Side chains at the interface of an antibody and a cold-shock protein

The target is a member of the cold-shock DNA-binding protein family: MATGIVKFFAQDKGFGFITPDAGGPDVFVHISAIGTGSPLQDGQKVSYDVGQDRKTGKSKAENVAVLR

The starting binder is an antibody Fv, made of heavy and light variable domains: VH: QVQLVQSGAEVKKPGASVKVSCKASGYSYPGDVMNWMRQAPGQGLEWMGWIFEYLEIIKYADKFQGRVTFTLDTSISTAYMELSRLRSDDTAVYYCARERVGPIYEEYWGQGTLVTVSS VL: DVVMTQSPLSLPVTLGQPASISCRSSQSLLRSNGNNGLHWYLQKPGQSPQLLIYKASNRASGVPDRFSGSGSGTDFTLKISRVEAEDVGVYYCMQTVQLPFTFGQGTKLEIK

Structure prediction before any mutation:
């Protein structure tokens, strides 16, 4: 499990990127990975797992949750 | 800087298919979305759909569902739009437009490809 | 589908005078984050469309500050404070809130 900050979230597309707290490349997040099904907001703190998209093998965030 | 170069004009008969290419130059970004639009002569713009390149997620406008296919060849930085079962009212200039989704929003358009459908 | 209605459809303007174009949507374009999914494009004669304004009021890179956008919900306005010869072309509004994305009919701006 990793933590980071939402860099931005494009509501019209249903995706965005997370800046990892630990550093490294930004992590892609799709709305389907968010438990509530709600769009993220820029600057939100989140927890997530790094997974791979089954279709493409590309890295993405999974089990994304907004933190307090 | 991103530039989009589309394939050349095509003349097709009704019932045929056309495949328009859109080659991107410059650096790719995981948030890039390729949109496809068309414009019939003397008419306004019509959105056909988009493909999100990173996960290859595609949305087609309902009007084109079943006739249009978006594909990618990432090895040559090229997107394709194929429209099948052409009819005369498909005569239009077809545009690709790359949308770079991020903190700084950017959008780049191809030069357009005229497709003429006539008997 | 969300219907985008522009007025006027034809806009002759004297050089150096202001111009205003209206865009109305059949449904609210206001998103939960406070942004409107409404964008303005200019298609100059013989050219591809170019983005002028995104999210109702943000000028795209390289767009002169004489262009401004305003409005929220269902009513939006593009203003040009002083029309120049290079502003000639067809202006489109576009919504990106509901699939399929849709454009207004266009407003043709001409110099008198």
């Amino acid at each position: 499990m990793a933590t980071g900050i939402v860099k931005f979230f494009a509501q019209d597309k249903g995706f965005g990127f997370i800046t990892p707290d630990a550093g490294g490349p930004d992590v892609f997040v799709h709305i389907s990975a968010i438990g509530t099904g709600s769009p993220l907001q820029d600057g939100q703190k989140v927890s997530y797992d790094v997974g791979q998209d089954r279709k493409t093998g590309k890295s993405k965030a999974e089990n994304v949750a907004v933190l307090r | 800087q991103v530039q989009l170069v589309q394939s050349g004009a095509e003349v097709k008969k009704p019932g045929a298919s056309v495949k328009v290419s859109c080659k991107a130059s410059g650096y790719s970004y995981p948030g890039d979305v390729m949109n496809w639009m068309r414009q019939a002569p003397g008419q306004g713009l019509e959105w056909m759909g988009w493909i999100f390149e990173y996960l290859e997620i595609i949305k087609y406008a309902d009007k084109f569902q079943g006739r249009v296919t978006f594909t990618l060849d990432t090895s040559i930085s090229t997107a394709y739009m194929e429209l099948s079962r052409l009819r005369s009212d498909d005569t239009a200039v077809y545009y690709c437009a790359r949308e770079r989704v991020g903190p700084i929003y950017e959008e780049y358009w191809g030069q357009g490809t005229l497709v003429t459908v006539s008997s | 589908d969300v219907v985008m209605t522009q007025s006027p459809l034809s806009l002759p303007v004297t050089l150096g005078q202001p111009a205003s174009i209206s865009c109305r949507s059949s449904q609210s374009l206001l998103r939960s984050n406070g942004n409107n999914g409404l964008h303005w494009y200019l298609q100059k004669p013989g050219q591809s469309p170019q983005l002028l304004i995104y999210k109702a009021s943000n000028r795209a890179s390289g767009v002169p500050d004489r262009f401004s956008g305003s409005g929220s919900g269902t009513d939006f306005t593009l203003k040009i404070s002083r029309v120049e010869a290079e502003d000639v072309g067809v202006y489109y509004c576009m919504q990106t809130v509901q699939l399929p994305f849709t454009f207004g009919q266009g407003t043709k701006l001409e110099i008198k």

The site centres on a strand surface bearing the target's F8, F15, F17 and F28. Around this aromatic patch lie polar residues, notably Q11, D12 and K13 in one loop and the stretch from D53 to K60. Binder residues carry H: or L: for the heavy or light chain, and target residues have no prefix. Numbering is sequential along each chain and follows no antibody scheme.

All structures and outcomes here are computed predictions, not measurements. Each mutant is made from, and compared with, the best design so far, called the incumbent.

Before H:V101T goes on the order sheet, does it hurt binding to the target?

Prediction: No, it should be essentially neutral, so the incumbent stays. This CDR-H3 valine rests on the target's F8 and F15. Threonine has nearly the same branched shape and keeps both contacts, which may be why its hydroxyl is tolerated.

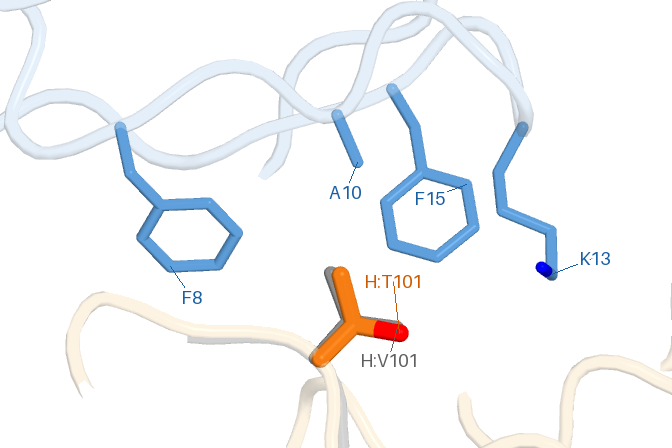
H:V101T, with the old side chain in gray, the new one in orange, and target residues F8, A10, K13 and F15 in blue. In every panel, a dashed line is a polar contact in that particular model; a bond that most other predictions lack is treated as absent in the text.

Does L:R31S make the antibody less effective at binding the target?

Prediction: No, it is modelled as equally effective, and arginine stays. In CDR-L1, arginine lies against the target's Q11 and D12, whereas serine only grazes Q11. A positive charge near D12 looks useful, but apparently adds little.

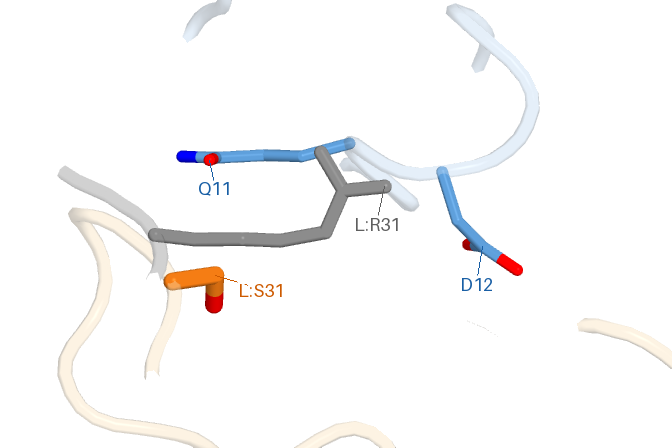
L:R31S beside the target's Q11 and D12.

Could H:Y54F weaken the interaction?

Prediction: Unlikely; binding is expected to stay similar, and the incumbent holds. Removing the hydroxyl from this CDR-H2 tyrosine costs a hydrogen bond to the backbone of the target's S59. The ring still meets F28 and K58, and the binder's backbone still bonds to K58, so the hydroxyl seems dispensable.

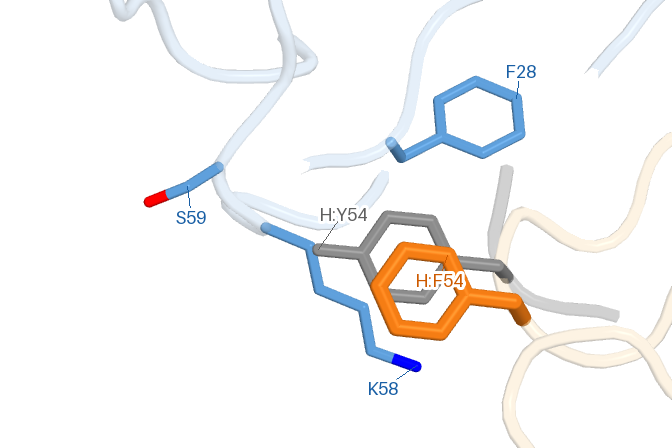
H:Y54F with target residues F28, K58 and S59.

Does the H:Y29I mutant gain or lose affinity?

Prediction: Neither; computed affinity is about the same, and tyrosine remains. This CDR-H1 residue only brushes the target's F8, and isoleucine makes no lasting contact, so there is probably little to lose.

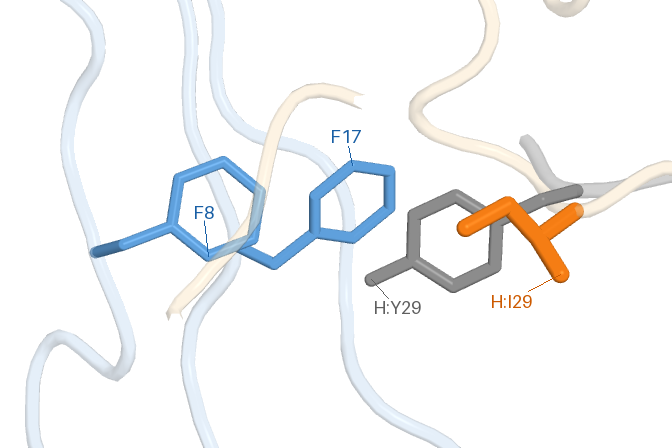
H:Y29I shown with the target's F8 and F17.

Following H:F52L, how does the binder compare with the incumbent?

Prediction: It is predicted to bind far better, and becomes the incumbent. Both side chains at this CDR-H2 position press against the target's F15 and F28, and with leucine in place H:I57 also reaches the target's H30. Leucine is still hydrophobic but smaller than phenylalanine, and may let the loop settle more comfortably. An aromatic patch does not always prefer an aromatic partner.

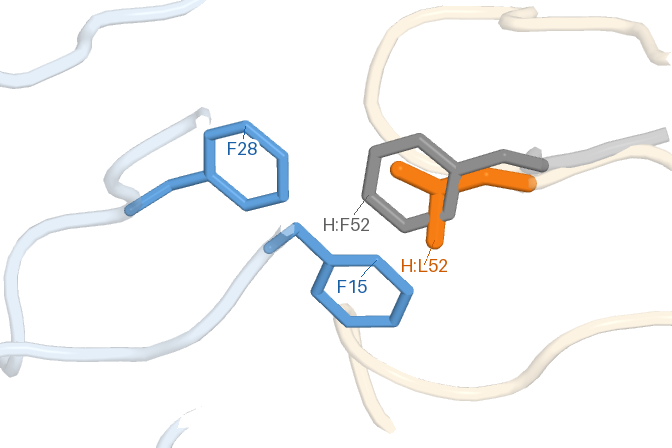
H:F52L next to target residues F15 and F28.

Before we order H:L55M, would it hurt binding?

Prediction: No, it is expected to help, and it joins H:L52 in the incumbent. Like leucine, this CDR-H2 methionine contacts the target's F28, D53 and K58. Its neighbours adjust: H:Y54 gains F17 but loses its bond to S59, H:I57 trades the target's H30 for F28, and H:E56 leaves T56. A flexible, unbranched side chain may allow the whole loop to cover the aromatic patch better.

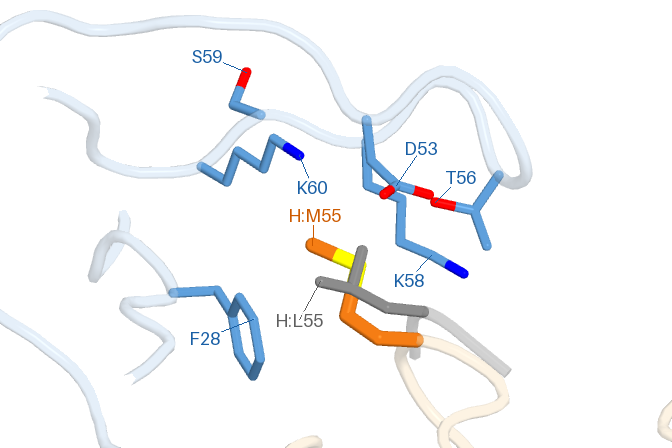
H:L55M among the target's F28, D53, T56, K58, S59 and K60.

Do H:P30A and H:L52H together render the binder less effective?

Prediction: Yes, far less effective in the model, and the pair is dropped. Alanine in CDR-H1 keeps proline's contact with the target's F17, and histidine still meets F15 and F28. However, H:Y54 loses F17 and F28, and H:M55 loses K58. Gains elsewhere, including a salt bridge from H:E56 to K55, evidently do not compensate. A polar ring on the patch or a less rigid CDR-H1 could be responsible, and this mutant cannot separate the two.

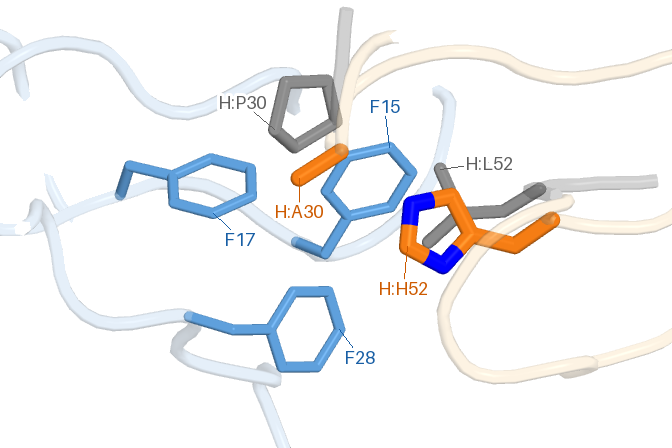
H:P30A and H:L52H with target residues F15, F17 and F28.

Could L:R31Q loosen the hold on the target?

Prediction: Probably not; modelled binding is similar, and the incumbent stays. Glutamine still touches the target's Q11, but gives up arginine's hydrogen bond to that residue's backbone and its contact with D12. As with serine, losing the charge seems to cost little.

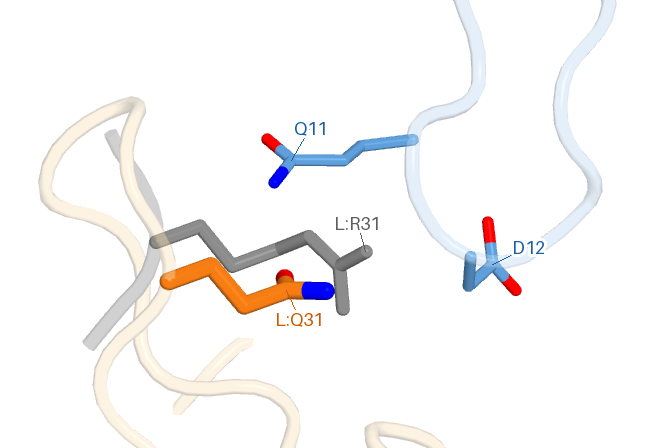
L:R31Q alongside the target's Q11 and D12.

Does the mutant carrying H:G31D and H:Y54W gain or lose affinity?

Prediction: Neither; predicted affinity is about level, and the pair is not kept. In CDR-H1, aspartate leans on the target's F8, where glycine only skims the patch. Tryptophan retains the packing and backbone hydrogen bond with K58 but loses F17 and F28. The substitutions could each be neutral, or could offset one another.

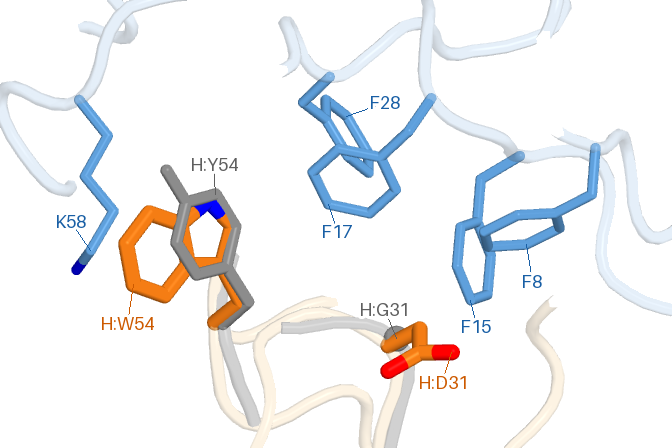
H:G31D and H:Y54W with target residues F8, F15, F17, F28 and K58.

With H:L52S and H:E99W, how does binding compare with the incumbent's?

Prediction: It is computed to be far worse, and both are discarded. The mutant cannot be placed reliably on the target, so its contacts are unknown. Serine removes much of the hydrophobic surface facing the target's F15 and F28, while tryptophan puts a bulky ring where the CDR-H3 glutamate forms a salt bridge with K13. Either could be damaging.

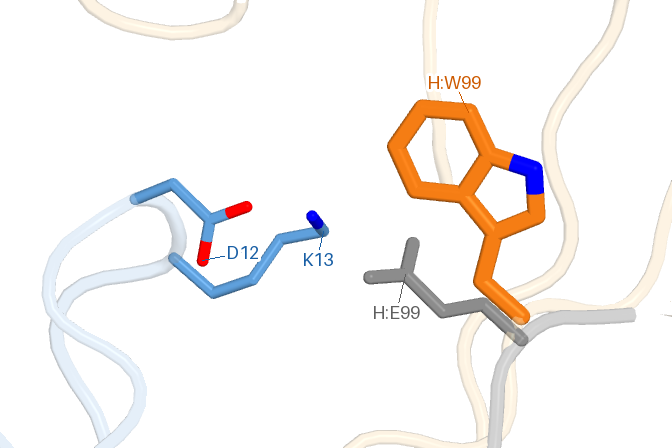
H:E99W with the target's D12 and K13.

Before H:M55Q is ordered, does it hurt binding?

Prediction: Yes, predicted binding suffers, so methionine stays. Glutamine keeps the target's F28 and D53 and adds a hydrogen bond to T56, but loses K58. The backbone bond from H:E56 to K55 also disappears. Since glutamine is about as long as methionine, its polarity is the likelier problem.

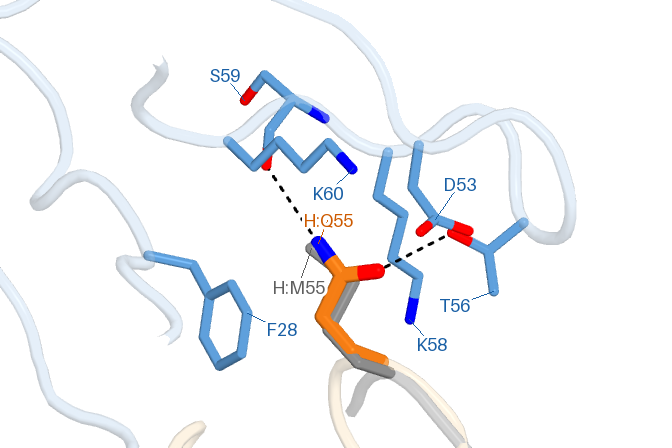
H:M55Q amid target residues F28, D53, T56, K58, S59 and K60.

Does H:V33W leave the antibody less able to bind?

Prediction: Yes, it is expected to bind far less well, and valine is retained. This small CDR-H1 side chain nestles against the target's K13 and F15. No trustworthy arrangement of the complex emerges with tryptophan, plausibly because there is no room for its double ring.

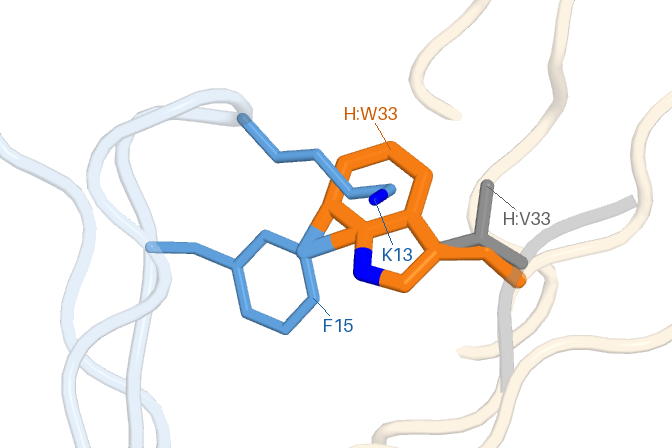
H:V33W shown with the target's K13 and F15.

Could H:L52H on its own weaken the interaction?

Prediction: Yes, it is predicted to weaken it, and leucine stays. Histidine touches the target's F15 and F28, but H:Y54 loses F28, H:M55 loses K58, and H:E56 loses its backbone bond to K55. With phenylalanine also trailing leucine, this position seems to prefer an aliphatic side chain to a flat ring. The drop is smaller than with H:P30A included, suggesting that proline matters too, at least alongside histidine.

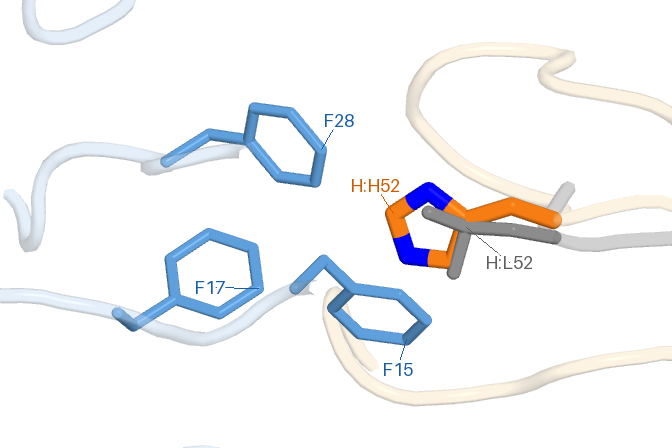
H:L52H beside target residues F15, F17 and F28.

Is affinity gained or lost with H:G31F?

Prediction: Modelled affinity falls, and glycine is kept. The new ring reaches the target's F17 and F28, but H:P30 comes off F17 and the backbone bond from H:E56 to K55 is lost. Phenylalanine appears to win its contacts at the expense of existing ones. Aspartate is tolerated here alongside H:Y54W, so the trouble may be bulk more than the loss of glycine.

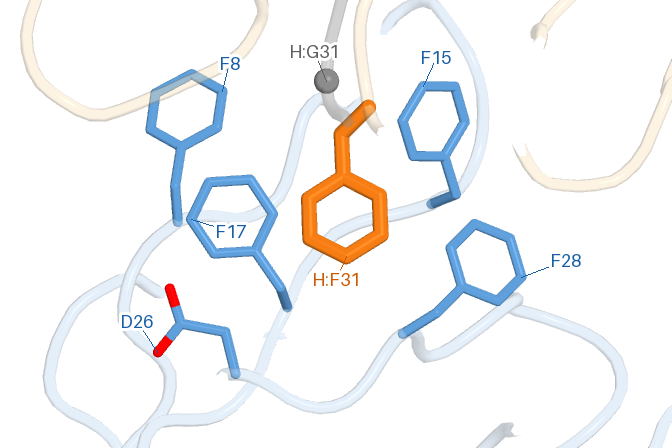
H:G31F with the target's F8, F15, F17, D26 and F28.

After H:Y105I and L:R31F, how does the binder measure up to the incumbent?

Prediction: It is expected to bind better, and both substitutions are carried forward. Phenylalanine lies against the target's Q11 and D12 without arginine's hydrogen bond to the Q11 backbone, and H:E56 regains T56. Neither residue at H:105, in CDR-H3, touches the target consistently. The ring may suit the loop surface, or isoleucine may act indirectly, but the contacts do not settle which substitution helps.

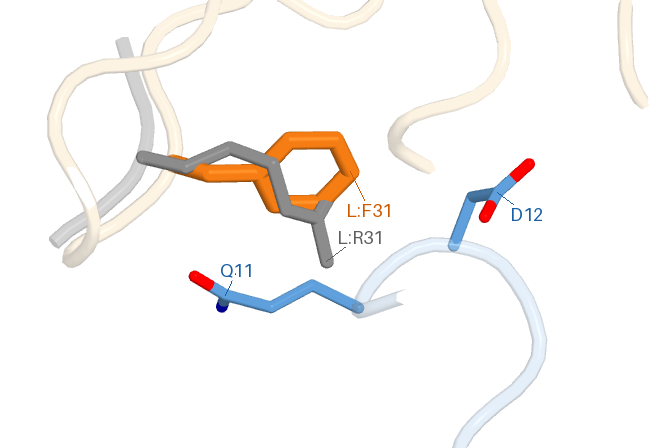
L:R31F next to target residues Q11 and D12.

Before L:F31W joins an order, would it harm binding?

Prediction: No, it is modelled as essentially neutral, and phenylalanine stays. Tryptophan covers the same target residues, Q11 and D12, while L:F101 picks up a contact with D12. There seems to be room for a larger ring but no reward for it.

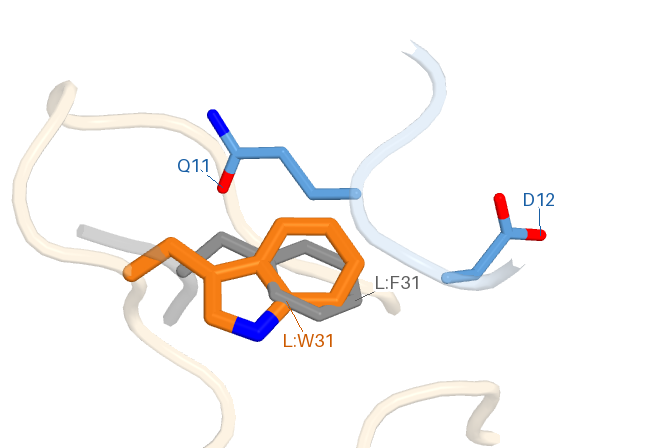
L:F31W beside the target's Q11 and D12.

Does L:S32K make the binder less effective?

Prediction: No, it is predicted to be about as effective, leaving the incumbent in place. This CDR-L1 serine forms a hydrogen bond with the target's Q11, whereas lysine finds no stable partner on the target. Such a bond may be worth little if water can replace it.

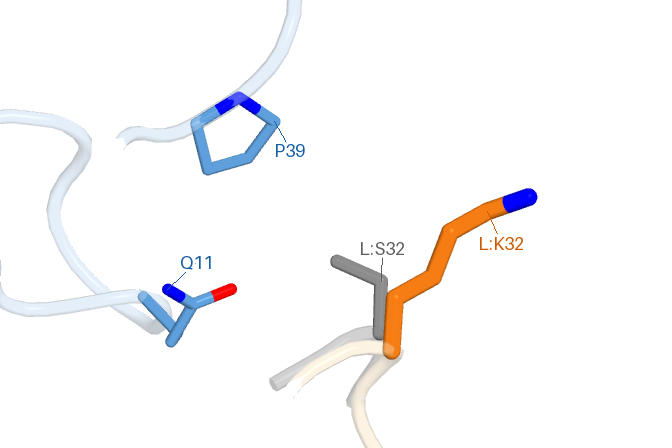
L:S32K with target residues Q11 and P39.

Could L:S32H weaken the interaction with the target?

Prediction: Unlikely; computed binding stays similar, and serine remains. Histidine also gives up the bond to the target's Q11 without a persistent contact in return, supporting the idea that this position contributes little.

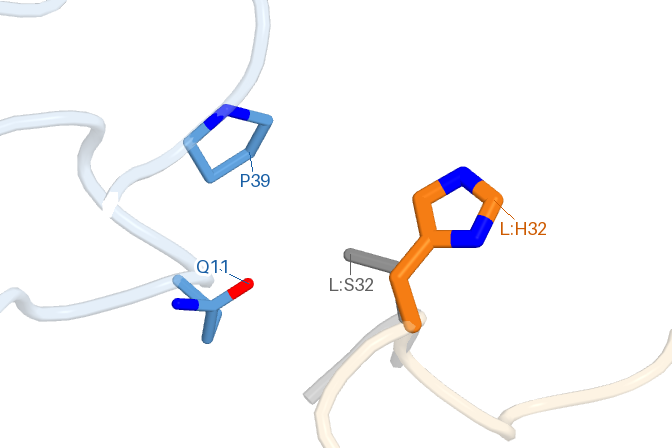
L:S32H shown with the target's Q11 and P39.

The best design overall carries H:F52L, H:L55M, H:Y105I and L:R31F. It is predicted to bind far better than the start, and its interface is modelled with confidence.

Its sequence is: VH: QVQLVQSGAEVKKPGASVKVSCKASGYSYPGDVMNWMRQAPGQGLEWMGWILEYMEIIKYADKFQGRVTFTLDTSISTAYMELSRLRSDDTAVYYCARERVGPIIEEYWGQGTLVTVSS VL: DVVMTQSPLSLPVTLGQPASISCRSSQSLLFSNGNNGLHWYLQKPGQSPQLLIYKASNRASGVPDRFSGSGSGTDFTLKISRVEAEDVGVYYCMQTVQLPFTFGQGTKLEIK

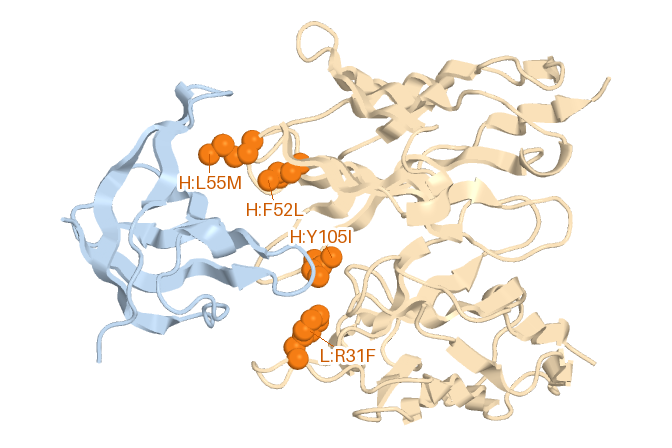
The whole final complex, with the target in pale blue, the binder in pale orange, and the side chains that differ from the start as orange spheres.

Against this target, the predictions favor well-fitted hydrophobic side chains over the aromatic patch. The clearest preferences are in CDR-H2: leucine at H:52 against the target's F15 and F28, and flexible, nonpolar methionine at H:55 against F28, D53, K58 and K60. A ring at H:54 lies along K58 and appears not to need a hydroxyl. H:P30, a compact H:V33, H:V101 and H:P103 complete the cover, with threonine tolerated at H:101.

Around the patch, the favored design keeps the salt bridge from H:E99 to the target's K13 and the backbone bond from H:E56 to K55, though neither is tested alone. The light chain is more permissive: L:32 accepts different polar residues, and L:31 needs no positive charge, with an aromatic ring there favored in combination with H:I105. The predictions argue against bulky rings at H:31 and H:33, phenylalanine or histidine at H:52, glutamine at H:55, and the pairing of H:L52S with H:E99W. They favor substitutions that fit with their neighbours over those that simply add a contact of their own.